# Reading the interface between a minibinder and a DUF1904 protein

The target is a DUF1904 domain-containing protein, possibly represented here by just one domain. Its binding site is made mostly of loops, with some helical surface and a strand near the C-terminus.

Target sequence: MPFIRFKGFTGPQLEEVVPRITEQFALITNIPRERMKAERHDVQALTPSPASVEILMFQRDQEIHNRIASSMQAILEEADLPDVHIFFNILSPALYYKQGKPLTDYRLD

Starting minibinder, 75 residues: QPLTTTLADLRNPNFRRYMELERRRRRRGGGATEEEEEEEAELAGDEAAQLAKAFASQLSDDDFYDLYEAMLALP

Computed backbone of the complex, before any changes:
């Protein structure tokens, strides 16, 4: 499920970091790398704003979230992008729908 | 025949045990350790584990991992 939304980055910046970010994300969470949905969002800052990474996922242990953020920070720093704010938007499986049903009431026909 | 899960199924310890065995099998591309085979045999008579097995046998990797991640997010 995870969506990783990059705001305030250029395409070339992300070409450098996204493969490594998604690889580490997969290793830390034990889910296949191809499930990471990395997206570049084109934004217009109306006030001075840092670049940011918004991570949409289901809740994990705090240690897992800490490891994701730490790994991402290190990768961004190596790419000379140290001033990035990383935050999680935790979704509820009861409000995540596929085929019109929430994951807590999943159905196969 | 439709298969459904409920919140109670996703929280059931034996359902969860089977889903974890299935995650390992998919990650590995098939197969199981001797310990995993023994655990699966222990679960063979369990109704909740059999429901998880029925789901796992029909789910794509994409749907399996969405359900697995949902399961991990529940108390």
């Amino acid at each position: 499920m995870p969506f990783i939304r990059f705001k305030g980055f250029t395409g070339p910046q992300l070409e450098e970091v996204v493969p490594r970010i998604t690889e580490q994300f997969a290793l830390i969470t034990n889910i296949p790398r191809e499930r990471m949905k990395a997206e570049r969002h084109d934004v217009q800052a109306l006030t001075p704003s840092p670049a940011s990474v918004e991570i949409l996922m289901f809740q994990r242990d705090q240690e897992i979230h800490n490891r994701i953020a730490s790994s991402m920070q290190a990768i961004l720093e190596e790419a000379d992008l140290p001033d990035v704010h990383i935050f999680f938007n935790i979704l509820s499986p009861a409000l995540y729908y596929k085929q019109g049903k929430p994951l807590t009431d999943y159905r196969l026909d | 025949q439709p298969l459904t899960t409920t919140l109670a199924d996703l929280r059931n310890p034996n359902f969860r045990r089977y889903m974890e065995l299935e995650r390992r099998r998919r990650r590995r591309g098939g197969g199981a350790t001797e310990e995993e085979e023994e655990e699966e045999a222990e679960l063979a008579g369990d109704e909740a584990a059999q429901l998880a097995k029925a789901f796992a046998s029909q789910l794509s990797d994409d749907d399996f991992y969405d359900l697995y991640e949902a399961m991990l997010a529940l108390p």

The binder's N-terminal strand pairs with the target strand running from Tyr106 to Leu108. Its last helix lies across target Ile31, Pro32, Phe58, Pro93 and Leu103, beside the positively charged Arg35 and Lys98.

All structures and binding effects here are computed rather than measured, and may be mistaken. Each mutant carries substitutions in the binder and is compared with the reference, the best design so far.

## 1. Tyrosine 65 to glutamine

What happens when an aromatic ring on the last helix gives way to an amide?

Result: The substitution is predicted to be deleterious. Both side chains rest against target Pro32 and Arg35, so the partners are unchanged. A flat ring probably covers proline and arginine better than a narrow, flexible amide does.

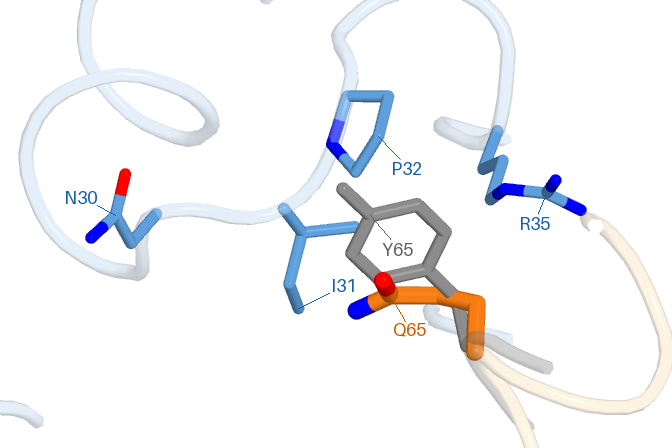
Tyrosine 65 to glutamine beside target Pro32 and Arg35, with the old side chain gray, the new one orange and target residues blue. Each close-up shows one of several predicted models, with close polar atoms joined by dashes; only those that persist from model to model count as bonds in the text.

## 2. Alanine 73 to methionine

How does a longer side chain fare near the end of that helix?

Result: The modelled interaction gets weaker. Alanine already touches target Phe58, Gln59 and Pro93, and methionine finds no additional partner. The helix may sit too close here to accommodate the extra length comfortably.

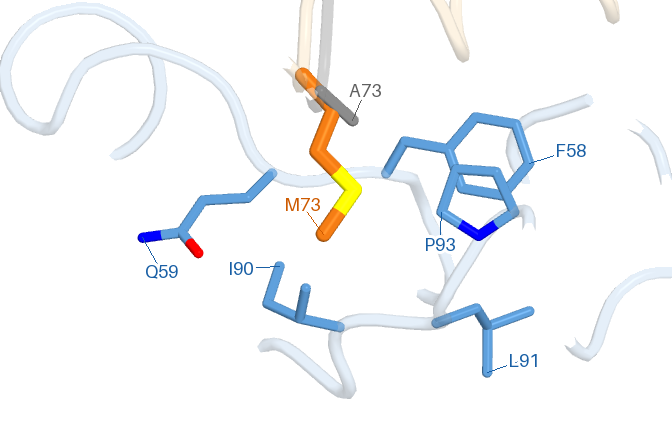
Alanine 73 to methionine, with target Phe58, Gln59 and Pro93.

## 3. Leucine 59 to tryptophan, tyrosine 65 to glutamine

What if glutamine 65 is accompanied by a large ring in the preceding loop?

Result: The pair is predicted to be deleterious. Tryptophan meets target Tyr106 and Leu108, as leucine does, while glutamine stays against target Pro32 and Arg35. The glutamine is unfavorable alone, so we learn only that tryptophan fails to rescue it.

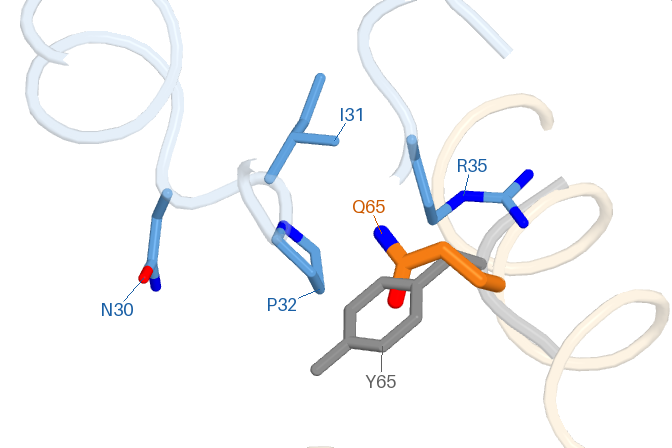
Tyrosine 65 to glutamine in this double mutant, near target Pro32 and Arg35.

## 4. Tyrosine 65 to aspartate, alanine 70 to isoleucine

What comes of placing an acid near target Arg35 and a branched side chain near target Phe58?

Result: The modelled interaction weakens. Position 65 loses target Pro32 and forms no salt bridge with Arg35, while position 70 loses target Phe58. The binder shifts, and its Thr5 no longer hydrogen-bonds to target Tyr106. Either substitution could be responsible.

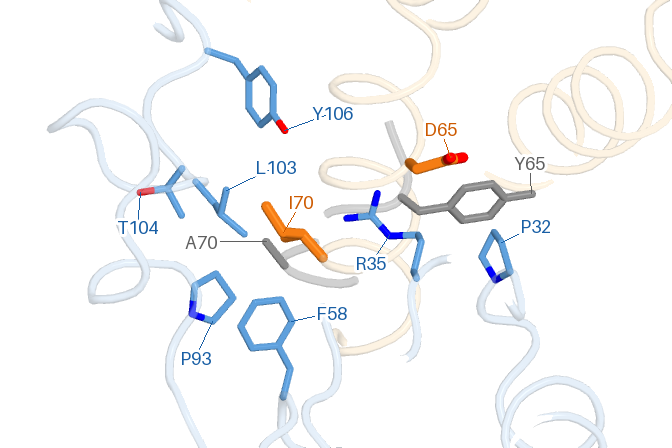
Tyrosine 65 to aspartate and alanine 70 to isoleucine, with target Pro32, Arg35, Phe58, Pro93 and Leu103.

## 5. Leucine 3 to valine, glutamate 69 to valine

How does the interface respond to valine in both the strand and the last helix?

Result: This mutant is predicted to be deleterious. Binder Val3 keeps the backbone hydrogen bond to target Leu108 but no longer nestles against it. Binder Val69 still touches target Ile31 and Phe58, yet gives up a hydrogen bond to the Met1 backbone and a salt bridge to Arg35. Both sites may contribute.

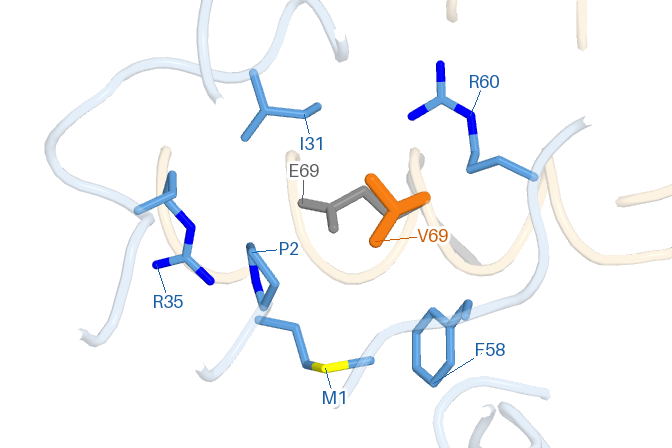
Glutamate 69 to valine among target Met1, Ile31, Arg35 and Phe58.

## 6. Proline 2 to isoleucine, arginine 27 to leucine

What do two aliphatic replacements do at the edges of the site?

Result: Together they are predicted to be neutral. Isoleucine reaches target Arg107, whereas proline only grazes the target's tail. Leucine trades arginine's hydrogen bond with target Asn30 for packing against Asn30 and Pro32. Gains and losses may cancel, and the starting design remains the reference.

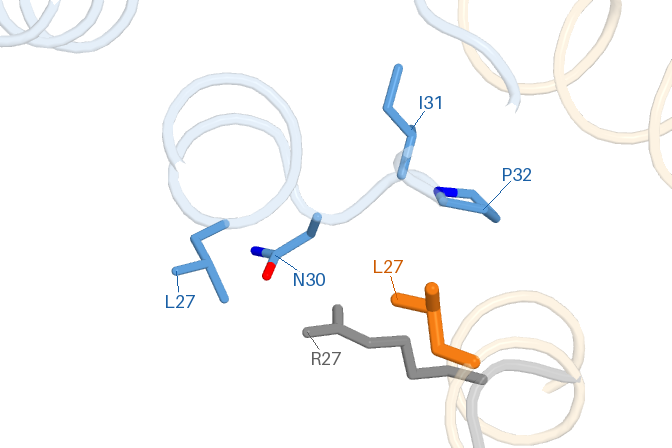
Arginine 27 to leucine, near target Asn30, Ile31 and Pro32.

## 7. Glutamate 69 to glutamine

What follows from removing this charge while keeping the side chain's shape?

Result: The modelled interaction gets stronger, and this mutant becomes the reference. Glutamine preserves the hydrogen bond to the target's Met1 backbone and the contacts with Ile31 and Phe58. Target Arg35 loses its salt bridges to binder positions 69 and 66, while binder Asp62 gains one with target Lys37.

Why might that trade pay? Pulling a carboxylate out of water is costly, so a neutral amide plausibly suits these hydrophobic neighbors better while still satisfying the backbone.

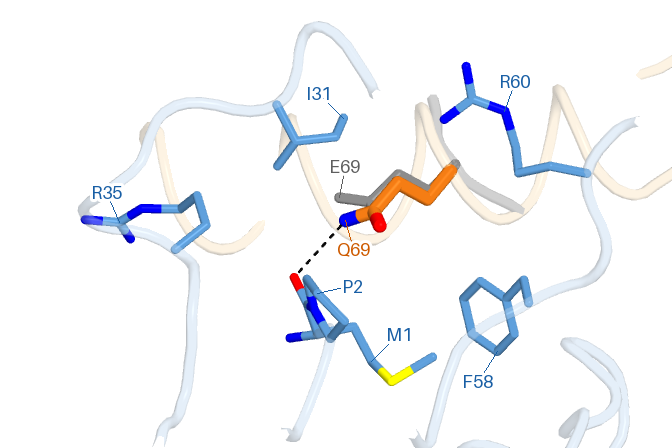
Glutamate 69 to glutamine, with target Met1, Ile31, Arg35 and Phe58.

## 8. Threonine 5 to tryptophan, glutamine 69 to valine

Suppose the strand gains a ring while the helix loses its amide: what then?

Result: The combination is predicted to be deleterious. Tryptophan retains backbone pairing with target Tyr106, adds packing there and hydrogen-bonds to the target's Leu103 backbone. However, binder Phe55 and Leu59 lose contact with that tyrosine, suggesting competition for it. Valine again cannot make the hydrogen bond to target Met1.

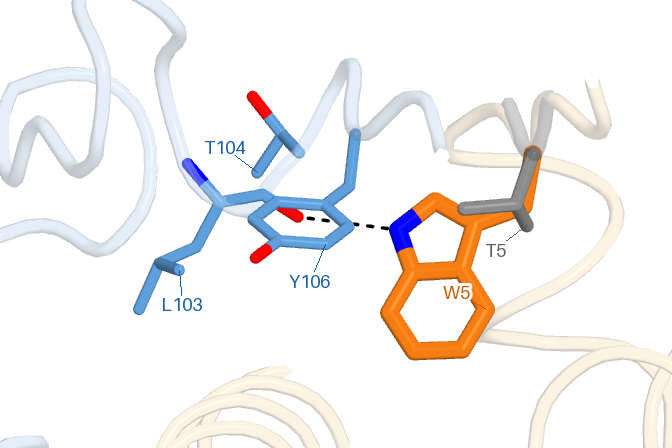
Threonine 5 to tryptophan beside target Leu103, Thr104 and Tyr106.

## 9. Threonine 5 to phenylalanine, arginine 23 to tyrosine

What about aromatic rings on the strand and the second helix?

Result: The modelled interaction gets much weaker. Locally both look productive: phenylalanine adds packing on target Tyr106, and tyrosine hydrogen-bonds to target Asn30, which arginine hardly reaches. Elsewhere, binder Asp62, Tyr68 and Ala73 lose target Lys37, Ile31 and Pro93, respectively. The last helix may be disturbed, though the contacts do not fully explain so large a drop.

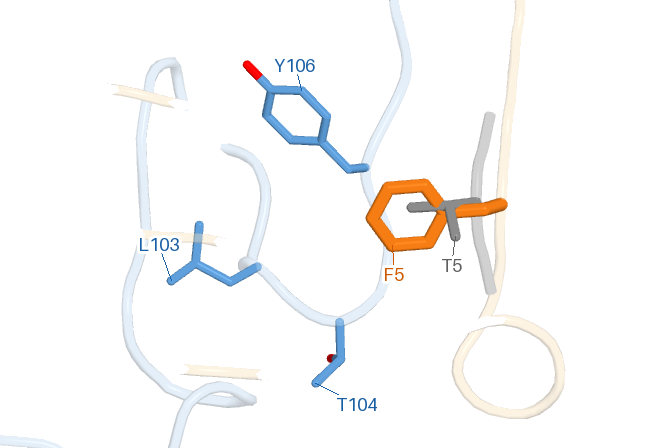
Threonine 5 to phenylalanine, with target Leu103, Thr104 and Tyr106.

## 10. Arginine 27 to leucine, aspartate 62 to tyrosine

How does the binder fare without these two charges?

Result: The mutant is predicted to be deleterious. Arginine only brushes the target in this reference, and leucine makes no lasting contact. Aspartate forms salt bridges with target Arg35, Lys37 and Lys98, whereas tyrosine merely lies against them. Lost charge complementarity is the likelier cause, although it is not isolated.

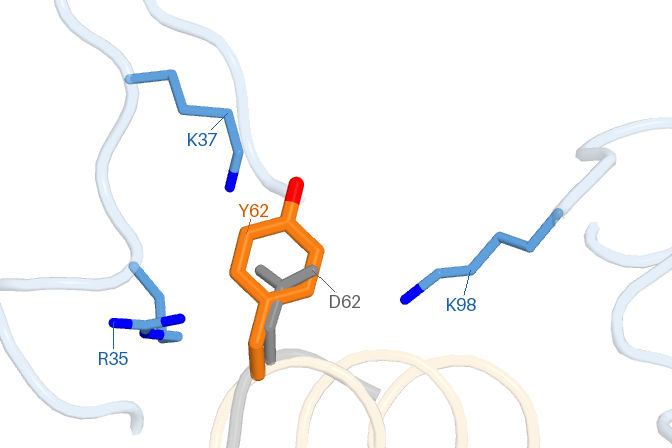
Aspartate 62 to tyrosine among target Arg35, Lys37 and Lys98.

## 11. Alanine 73 to tyrosine

What does an aromatic ring do opposite target Phe58 and Pro93?

Result: It is predicted to be strongly deleterious. Tyrosine has the same target partners as alanine: Phe58, Gln59 and Pro93. That alone explains little, but methionine is also unfavorable here, which suggests that space is limited.

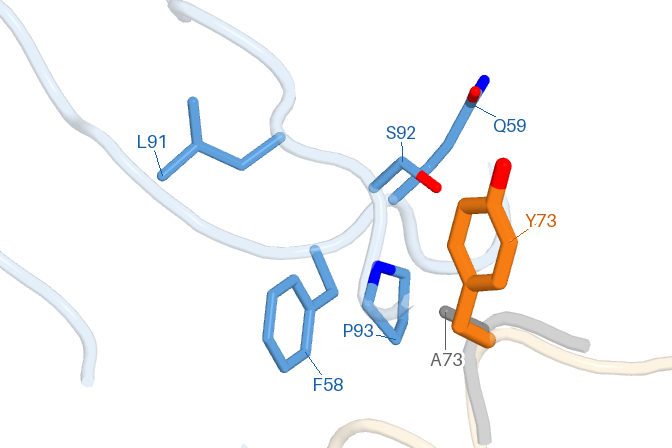
Alanine 73 to tyrosine, near target Phe58, Gln59 and Pro93.

## 12. Aspartate 62 to tyrosine, glutamine 69 to phenylalanine

What if two polar positions on the last helix both turn aromatic?

Result: The modelled interaction becomes far weaker. Tyrosine hydrogen-bonds to target Lys37 and, through its own backbone, to Arg35, but aspartate's salt bridges are gone. Phenylalanine keeps target Ile31 while losing Phe58 and the Met1 hydrogen bond. Mutant 10 shares the tyrosine and suffers less, hinting that phenylalanine adds its own cost.

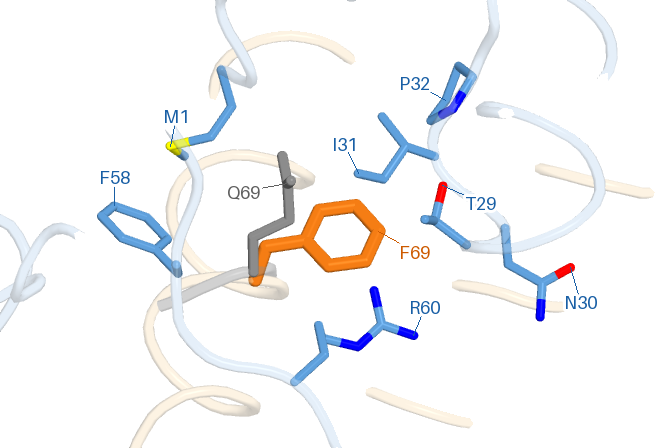
Glutamine 69 to phenylalanine, with target Met1, Ile31 and Phe58.

## 13. Glutamine 58 to lysine, leucine 67 to methionine

What do a positive charge and a flexible hydrophobic chain do beside the target's strand?

Result: The pair is predicted to be neutral and is not carried forward. Lysine touches target Leu108 just as glutamine does. Methionine reaches target Leu103 and Tyr106, which leucine only skims, but binder Leu59 and Asp63 lose their hold on that tyrosine. Contact seems simply to be redistributed.

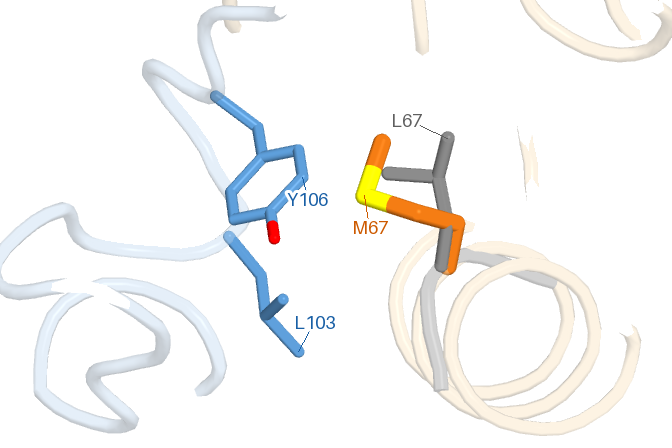
Leucine 67 to methionine beside target Leu103 and Tyr106.

## 14. Glutamine 58 to arginine, leucine 67 to isoleucine

How do arginine and isoleucine fare at those same positions?

Result: They are predicted to be beneficial, and both join Gln69 in the reference. Arginine keeps the contact with target Leu108 and adds a hydrogen bond to the Asp109 backbone. Isoleucine settles against target Tyr106. Some contacts go, including binder Asp62's salt bridge to target Lys37.

Arginine's long reach and broad guanidinium group may allow a bond that lysine misses, but neither substitution can be credited alone.

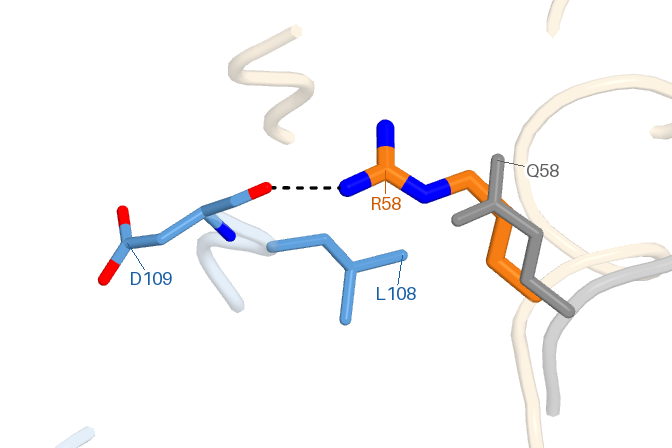
Glutamine 58 to arginine, with target Leu108 and Asp109.

## 15. Leucine 7 to alanine, arginine 23 to histidine

What happens when side chains on the first two helices are shortened?

Result: The modelled interaction strengthens, and the reference takes on both substitutions. Alanine keeps leucine's backbone hydrogen bond to target Thr104, a bond that needs no large side chain. Histidine rests on target Asn30 and hydrogen-bonds to its backbone, where arginine makes only glancing contact.

Binder Arg27 also gains a hydrogen bond to target Asn30, and binder Leu74 replaces Leu10 against target Thr104. A better fit at the Asn30 loop is plausible, though the alanine may matter too.

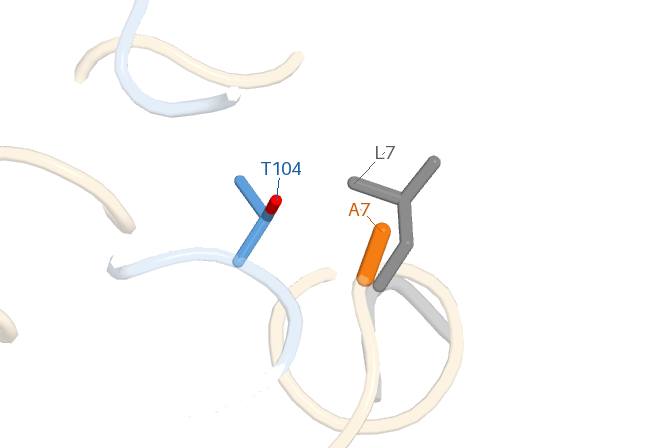
Leucine 7 to alanine beside target Thr104.

## 16. Arginine 27 to methionine

What is the effect of a long, uncharged side chain at this target loop?

Result: The substitution is predicted to be neutral, so arginine stays. Arginine hydrogen-bonds to target Asn30 and touches Pro32, while methionine lies along Asn30, Ile31 and Pro32. The broader packing may offset the lost bond and binder Tyr68's lost contact with target Ile31.

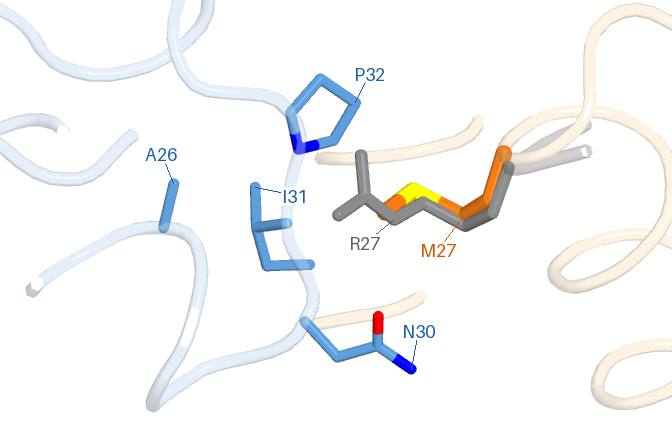
Arginine 27 to methionine, with target Asn30, Ile31 and Pro32.

## 17. Threonine 6 to leucine

How does a hydrophobic residue fare just after the binder's strand?

Result: The modelled interaction gets weaker. Threonine scarcely meets the target, whereas leucine presses against its Thr104 and Tyr106. Meanwhile, binder Leu3 and Thr5 lose their backbone hydrogen bonds to target Leu108 and Tyr106. The new packing appears to come at the expense of strand pairing.

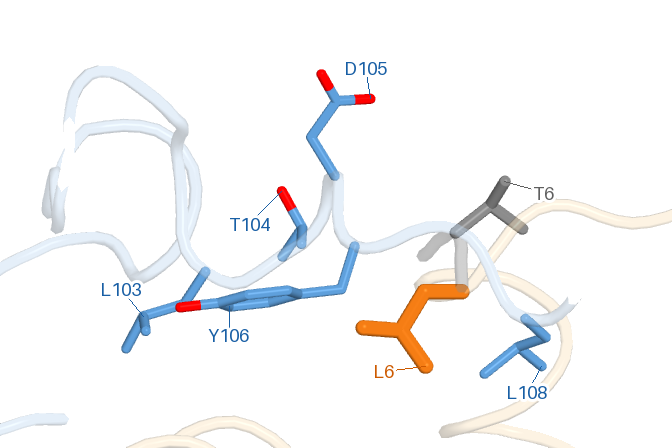
Threonine 6 to leucine, near target Thr104, Tyr106 and Leu108.

## 18. Threonine 6 to histidine

And what does a polar ring do in the same place?

Result: Histidine is predicted to be neutral, and threonine is kept. The ring hydrogen-bonds to target Asp105, and strand pairing survives. This argues against size alone as leucine's problem. The added bond may gain little because it competes with water.

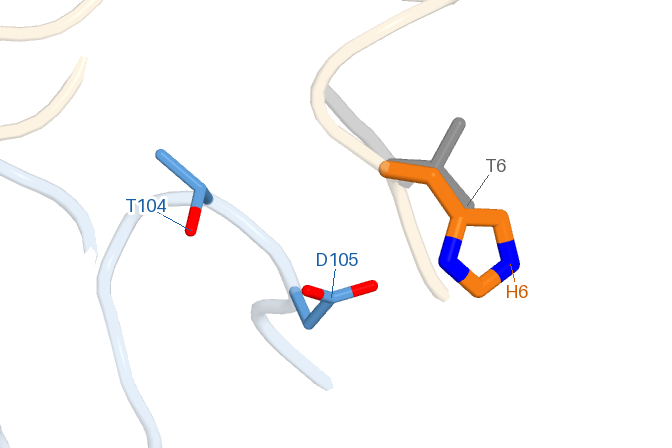
Threonine 6 to histidine beside target Thr104 and Asp105.

## 19. Leucine 3 to histidine, alanine 70 to glutamate

What follows when nonpolar residues on the strand and the last helix turn polar?

Result: This mutant is predicted to be strongly deleterious. Glutamate forms a salt bridge with target Arg107 but loses alanine's contacts with Phe58 and Leu103. The strand slips by one residue, pairing binder His3 with target Asp109 and binder Thr5 with target Arg107. Binder Ala7 also loses its bond to target Thr104. Both the slip and a charge on a hydrophobic patch could be costly.

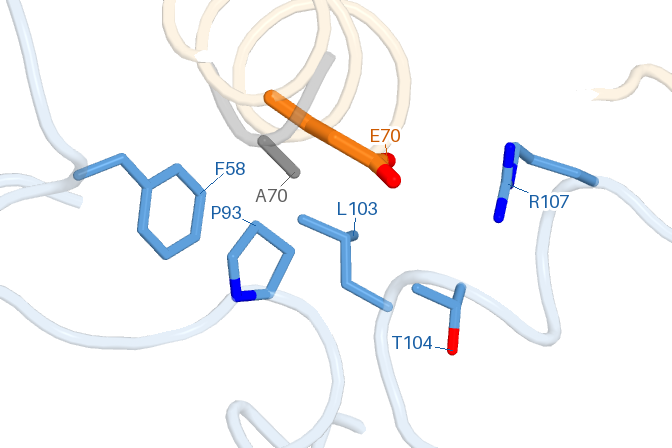
Alanine 70 to glutamate, with target Phe58, Pro93, Leu103 and Arg107.

## What this target wants from a binder

The best design is mutant 15, whose modelled interaction is much stronger than the starting design's. It carries Ala7, His23, Arg58, Ile67 and Gln69, and its interface is predicted with confidence.

Final sequence: QPLTTTAADLRNPNFRRYMELEHRRRRRGGGATEEEEEEEAELAGDEAAQLAKAFASRLSDDDFYDIYQAMLALP

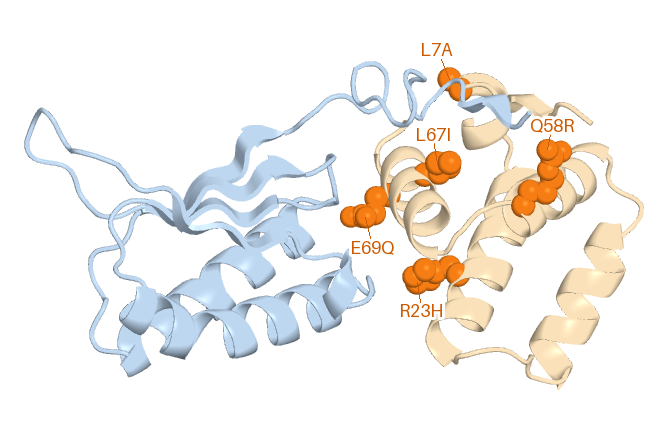
The whole final complex, with the target pale blue, the binder pale orange and side chains that differ from the start as orange spheres.

The predictions favor backbone pairing from binder positions 3, 5 and 7 to target Leu108, Tyr106 and Thr104. Binder Phe55, Leu59 and Ile67 supply hydrophobic cover for the target's strand, and Arg58 bonds to the backbone just beyond it. At the target's Asn30 loop, the favored design uses histidine at binder position 23, while position 27 accepts arginine or methionine.

Along the binder's last helix, the predictions favor aspartates at 62, 63 and 66 facing the target's basic patch, and tyrosine at 65 over target Pro32 and Arg35. Position 69 does best with a neutral amide that bonds to target Met1, and positions 70 and 73 with small alanines against target Phe58.

They disfavor bulk at binder position 73, loss of the ring at 65 and leucine at 6. With less certainty, because the evidence comes from paired substitutions, they also disfavor aromatics at 5 or 62, purely hydrophobic residues at 69, and larger or charged residues at 70. A new contact seems to be worth little if it unsettles the paired strand or the seating of the last helix.